Biochemist: What surface does the binder cover? The target is a DUF6795 domain-containing protein from Marinimicrobium, and the binder is a 68-residue minibinder.

Target: MSLFGEKQNIVVASPVEGIITHHGTPAAGAQVEQFLRWKDENGETRTVETDKSGHFLLPVREDEVRISPLSRFVIHQKITVRFQGEETVIWSLGTSHRELYGELGKKPEALHCELTGEPATMELEDGLLYTLCHWN

Starting binder: NISDDQEAKFLIFLFKRDARKIAKNGTAEELKEYFKEFMKDRAPFLSGDQILKIFRFFLEMLEEIEKR

Predicted starting complex, target first:
């Protein structure tokens, strides 16, 4: 028995794959920045670029962590898009889920994020999501 | 909208959800211990107004337990 909790393999962030548009046109060459914070104050940032169709893929992020049974483990994720000198938060999620596709309880299909769209807030199972994206 | 604001909204949401579960199915001592541990971990990252929101909800849930 460890006083520091058991080590667990977790999914910090499931893959996020989708299409970004700006005024309805593919946002080609946009910078998609993902910030993740789950174990220390500084967090981790990863960046990918959209292709000619506005498509991007943020790969899975996994980690091995010790989780105290006495405290609530949480993960923060923010996805920000830079395109044509503008910066837009498309996805901001707090969650206690640590499983693959646990954030939404399913794999989001056909994810589409219009940079000029209206954001919404969604209450999830042990999570809160702010997004301007839509999915099936 | 800035991510710090959304992170705080999540923490308040999470506290309220957990406190409601304890108020429904737990004891006042469990709720007090949860509040203490939550604030120990999170208070340095919250504004005074956010802390007040959490504290007021904590008191509301203590009242719910007393009514049971």

Structural biologist: It covers a patch of strands and their adjoining loops. The target's Val74, His76, Leu128 and Tyr130 offer packing surface, with charged residues such as Arg37, Glu41, Arg72 and Asp126 nearby. The binder meets them mainly through its first helix, with further contacts from the second. All structures and outcomes here are computed predictions, untested by experiment.

Biochemist: In helix 1, Phe13 rests against the target's Glu123 and Leu128, and Leu14 against its Arg72. True or false: F13V with L14V strengthens predicted binding.

Structural biologist: False; predicted binding gets much weaker, and no reliable placement emerges. Valine is shorter and less suited to helices, so lost reach or helix stability could be responsible.

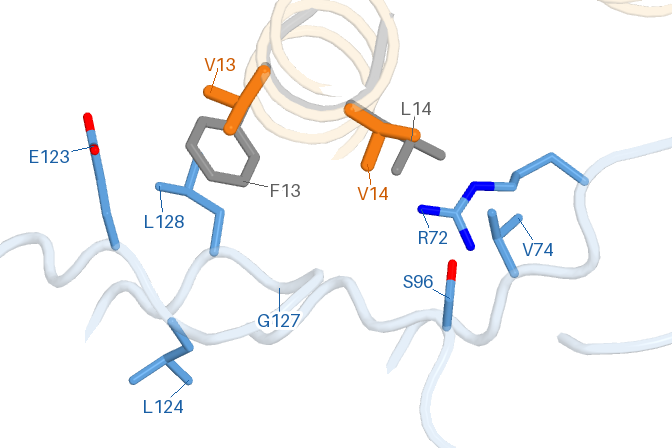
F13V and L14V overlaid on the earlier pose near target Arg72, Glu123 and Leu128, with old side chains gray, new ones orange and target residues blue. Each close-up shows one of several predicted models, with close polar atoms joined by dashes; the text counts only contacts that most of the models share.

Biochemist: Glu37, in helix 2, only grazes the target's Leu70. Is E37N a predicted improvement or a regression over the starting design?

Structural biologist: An improvement, and it becomes the running best. Asn37 packs against the target's Leu70 and hydrogen-bonds to its backbone, while the binder's Asp41 gains a hydrogen bond to target Ser71. A short, neutral amide can donate a hydrogen bond where glutamate cannot, which may help seat helix 2 against this loop.

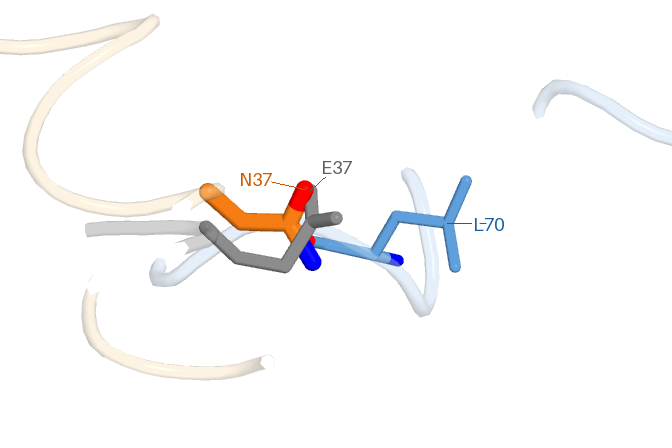
E37N beside target Leu70.

Biochemist: The binder's Glu7 forms a salt bridge with target Arg37 and touches His76, while its Arg42 hydrogen-bonds to the backbone of target Arg72. How do E7L and R42K alter modelled recognition?

Structural biologist: Recognition worsens sharply, leaving no dependable pose. Leucine cannot keep the salt bridge, and lysine offers different hydrogen-bonding geometry from arginine. Either could matter.

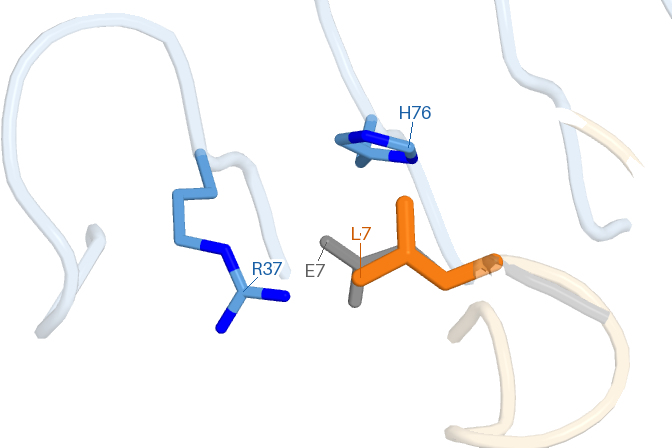
E7L overlaid on the earlier pose near target Arg37 and His76.

Biochemist: Ile2, in the binder's opening loop, lies against target Tyr130 in the running best. True or false: I2N strengthens predicted binding.

Structural biologist: False; it is predicted to weaken. Asn2 merely brushes the target's Lys78. A small polar group is probably a poor replacement for hydrocarbon against the tyrosine ring.

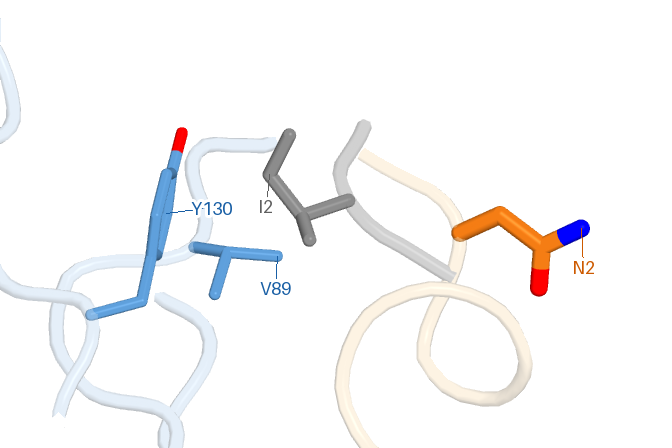
I2N with target Val89 and Tyr130.

Biochemist: Asp41, in helix 2, has that hydrogen bond to target Ser71. Is D41S expected to be an improvement or a regression?

Structural biologist: A regression. The binder's Ser41 makes no lasting contact with the target. Serine can hydrogen-bond too, but it is probably too short to bridge this gap.

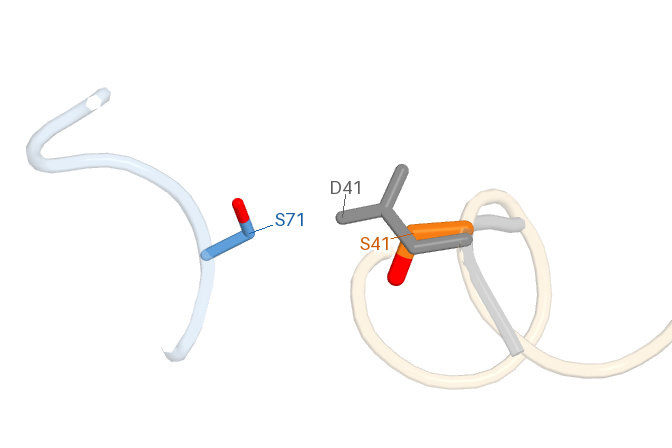
D41S beside target Ser71.

Biochemist: The binder's Phe13 now touches target Glu123, Gly127 and Leu128, and its Leu14 still meets Arg72. How do F13Y and L14M alter predicted recognition?

Structural biologist: It worsens greatly, with no trustworthy binding arrangement. The added hydroxyl and the longer, more flexible methionine are modest changes, which suggests a demanding fit at one or both positions.

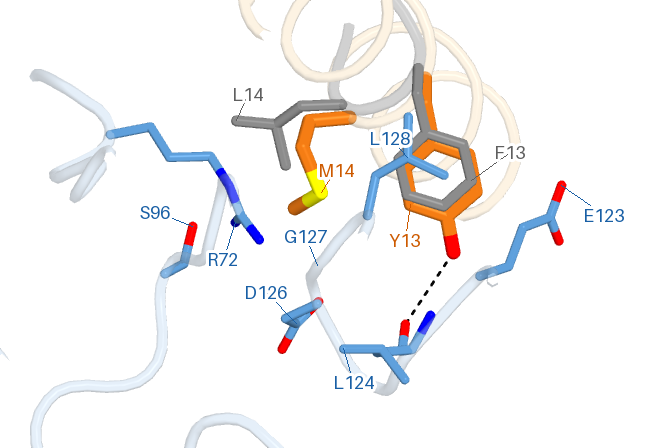
F13Y and L14M near target Arg72, Glu123, Gly127 and Leu128.

Biochemist: Gln6, in helix 1, packs against target Ser92 and Tyr130; Phe45, in helix 2, against target Glu41. True or false: Q6L with F45I strengthens computed binding.

Structural biologist: False; computed binding falls steeply and the pose becomes uncertain. The design gives up a polar amide and a broad aromatic face at once, so I cannot separate their effects.

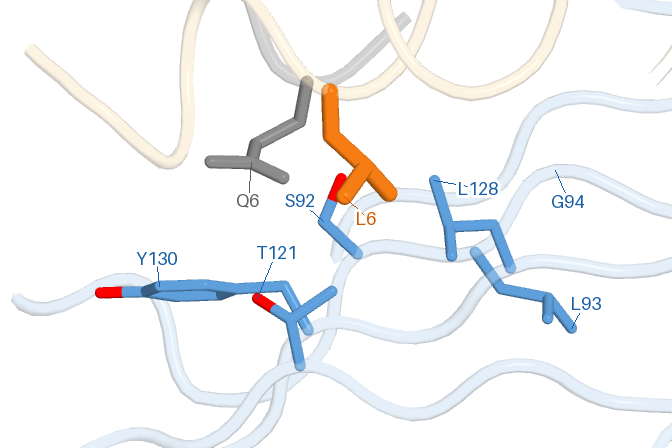
Q6L near target Ser92, Leu128 and Tyr130.

Biochemist: The binder's Phe10 nestles among target Val74, His76, Gly94, Thr95, Gly127 and Leu128. Its Arg17 forms a salt bridge with target Asp126 and hydrogen-bonds to the Leu124 backbone. Is F10L with R17M a predicted improvement or a regression?

Structural biologist: A large regression, without a convincing pose. Glycines leave room for a flat ring that leucine may fill poorly, and methionine cannot replace arginine's polar bonds. Both losses are plausible causes.

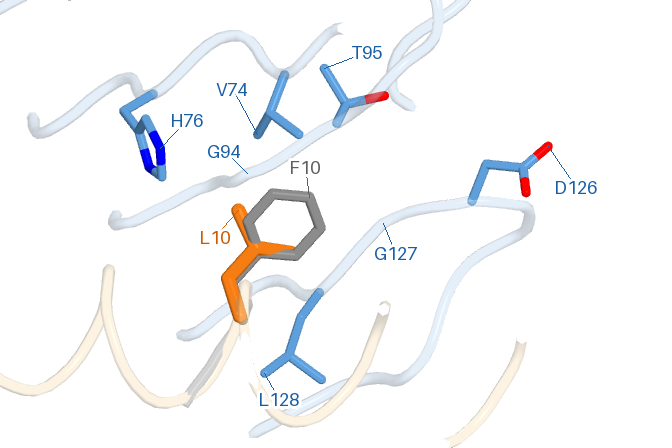
F10L among target Val74, His76, Gly94 and Leu128.

Biochemist: Take Phe10 in the same hollow, together with Asp18, a helix 1 residue that pairs with target Arg72. How do F10W and D18G alter modelled recognition?

Structural biologist: Recognition is far worse, and the binder finds no settled position. Tryptophan may be too bulky, while glycine removes the salt bridge and can loosen a helix. This design does not distinguish those explanations.

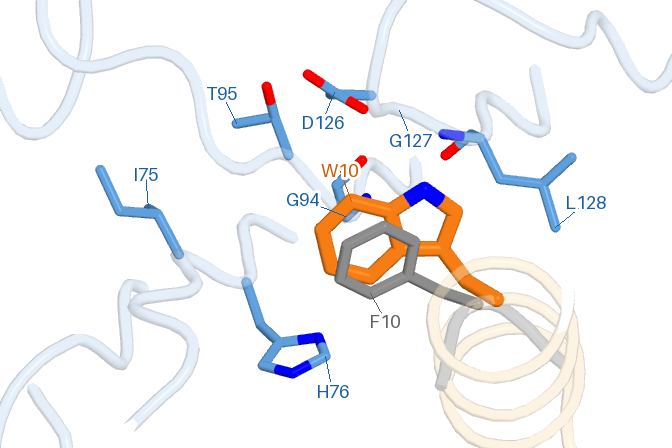
F10W overlaid on the earlier pose near target His76, Gly94 and Leu128.

Biochemist: Now the binder's Phe13 alone, against target Glu123, Gly127 and Leu128. True or false: F13N strengthens predicted binding.

Structural biologist: False; the prediction is much weaker, with no credible pose. This substitution isolates position 13, and suggests that a small amide cannot replace the ring's packing surface.

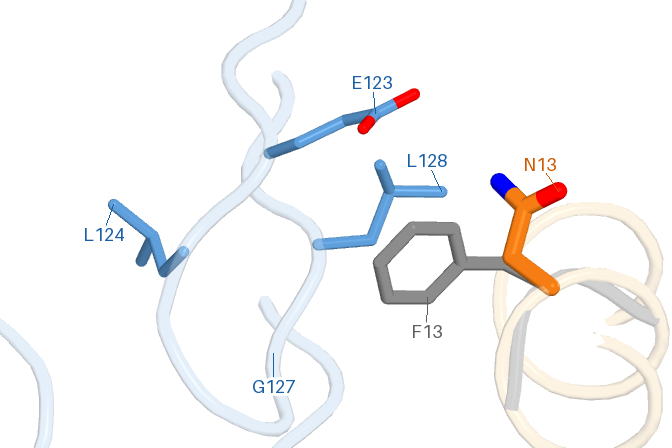
F13N overlaid on the earlier pose near target Glu123, Gly127 and Leu128.

Biochemist: The binder's Ile2 touches target Tyr130, whereas Asp5, in helix 1, has no regular partner on the target. Is I2N with D5T a predicted improvement or a regression?

Structural biologist: A regression. Neither new residue holds a target contact. The binder's Asn37 also stops packing against target Leu70, and its Arg17 comes near the like-charged target Arg72. As with I2N alone, losing the tyrosine contact may contribute, and D5T does not rescue it.

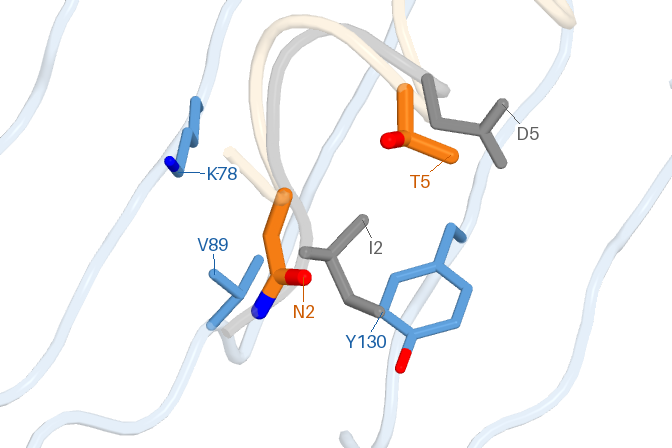
I2N and D5T with target Lys78, Val89 and Tyr130.

Biochemist: The binder's Leu14 leans on target Arg72. How does L14Y by itself alter predicted recognition?

Structural biologist: It worsens severely, and no pose can be trusted. The larger, polar-tipped ring may not fit where leucine does. The valine and methionine designs are consistent with a need for leucine's shape, though both also changed Phe13.

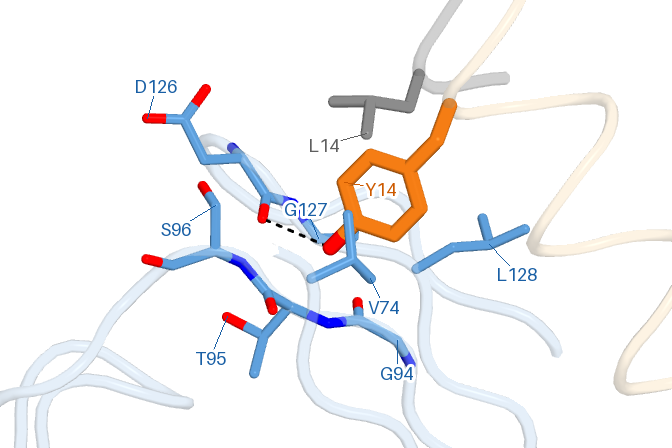
L14Y near target Val74, Ser96 and Asp126.

Biochemist: True or false: F13L, replacing the ring that lies on target Glu123, Gly127 and Leu128, strengthens computed binding.

Structural biologist: False; computed binding is far weaker, with the placement unresolved. Hydrophobicity alone seems insufficient. Taken with valine, tyrosine and asparagine, this points to a preference for phenylalanine's flat, wholly nonpolar ring.

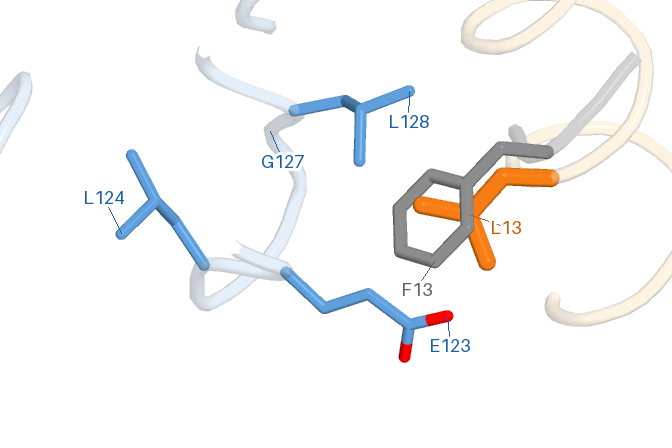
F13L near target Glu123, Gly127 and Leu128.

Biochemist: Arg17, in helix 1, engages target Asp126 and the Leu124 backbone; Glu33, in helix 2, makes no persistent target contact. Is R17K with E33I a predicted improvement or a regression?

Structural biologist: An improvement, and both substitutions join E37N in the running best. Lys17 gives up the backbone bond but forms salt bridges with target Glu125 and Asp126, so a flexible cation may suit this acidic loop. Ile33 stays off the interface but could act through the binder's fold, so neither gets sole credit.

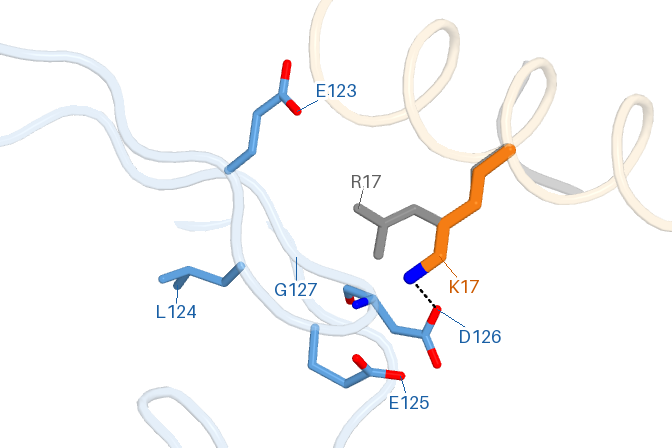
R17K beside target Leu124, Glu125 and Asp126.

Biochemist: With the binder's Lys17 paired to target Glu125 and Asp126, how does K17F alter modelled recognition?

Structural biologist: Recognition worsens. Phe17 only skims the target's Arg72 and Asp126. The salt bridges vanish with little packing in return, which argues for a positive charge here.

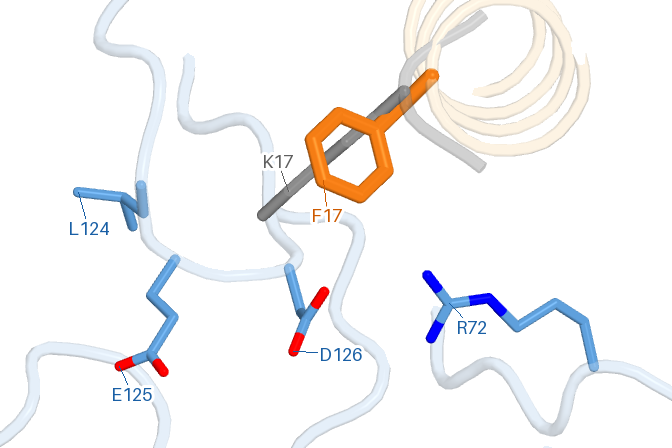
K17F near target Arg72, Glu125 and Asp126.

Biochemist: The binder's Gln6 sits against target Ser92 and Tyr130. True or false: Q6E strengthens predicted binding.

Structural biologist: False; it is essentially unchanged, so the running best keeps glutamine. Glu6 preserves that packing, and the binder's Asn1 now touches and hydrogen-bonds to target Glu41, without evident benefit. A polar side chain of this shape seems acceptable, charged or not.

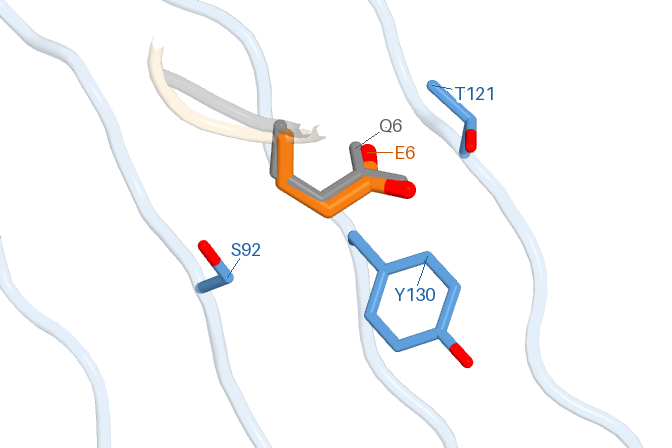
Q6E beside target Ser92 and Tyr130.

Biochemist: In helix 2, Arg42 hydrogen-bonds to the target's Arg72 backbone and touches its Val74, while Pro44 has no stable target contact. Is R42H with P44R a predicted improvement or a regression?

Structural biologist: An improvement, and both enter the running best. His42 keeps the same contacts, and Arg44 adds a salt bridge to target Glu41. That pairing may help, as may removing a helical proline or reducing positive charge near target Arg72. Their contributions are not separated.

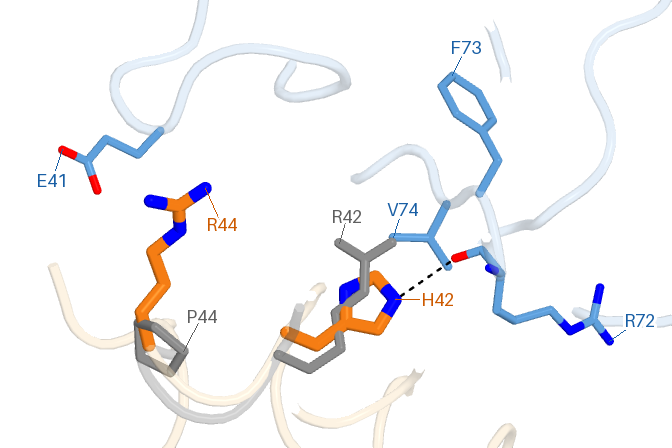
R42H and P44R near target Glu41, Arg72 and Val74.

Biochemist: The binder's Gln6 still meets target Ser92 and Tyr130. How does Q6L alone alter predicted recognition?

Structural biologist: Recognition worsens. Leu6 keeps those contacts and adds target Leu128, but the binder's Phe10 and Leu11 lose target His76, and its Phe13 loses Leu128. The branched side chain may nudge helix 1 out of place, as glutamate apparently does not. It could also have contributed to the earlier drop with F45I.

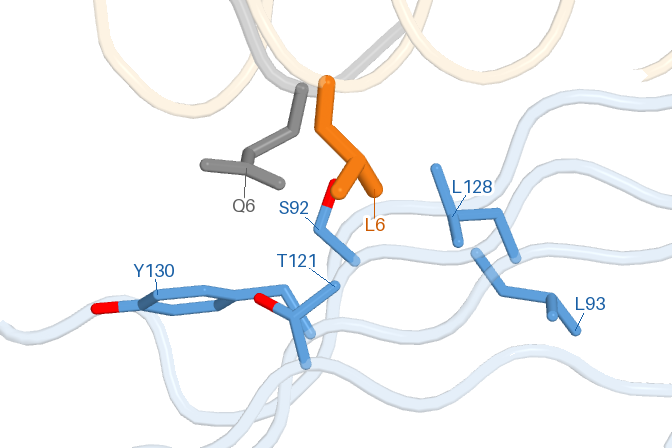
Q6L near target Ser92, Leu128 and Tyr130.

Biochemist: Which design is best overall?

Structural biologist: The one carrying R17K, E33I, E37N, R42H and P44R. It is predicted to bind far better than the start, with a confidently modelled interface.

Final binder: NISDDQEAKFLIFLFKKDARKIAKNGTAEELKIYFKNFMKDHARFLSGDQILKIFRFFLEMLEEIEKR

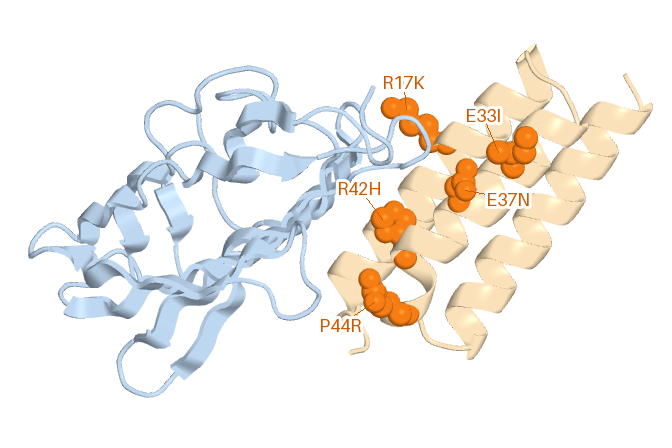
The final complex, with the target pale blue, the binder pale orange and the side chains that differ from the start as orange spheres.

Biochemist: What does this target want from a binder?

Structural biologist: The predictions favor a closely fitted nonpolar face on helix 1: Phe10 in the hollow by target Val74 and His76, Phe13 on target Leu128, and Leu14 against target Arg72. The evidence is most direct for Phe13 and Leu14, since Phe10 only changes alongside other residues. Position 6 suits glutamine or glutamate, and position 2 prefers isoleucine to asparagine.

Around that face, they favor complementary charges: binder Glu7 for target Arg37, Asp18 for target Arg72, a cation at 17 for target Asp126, and Arg44 for target Glu41. Of these, only position 17 is changed alone. On helix 2, they favor Asp41 reaching target Ser71, a hydrogen-bond donor such as His42 at the target's Arg72 backbone, and Phe45 retained against target Glu41. Asparagine also helps at binder position 37, although its Leu70 contact is not evident in the final model.

The changes to avoid, on these predictions, are resizing or adding polarity to the central hydrophobic residues, shortening Asp41, and putting hydrophobic side chains at positions 6 or 17.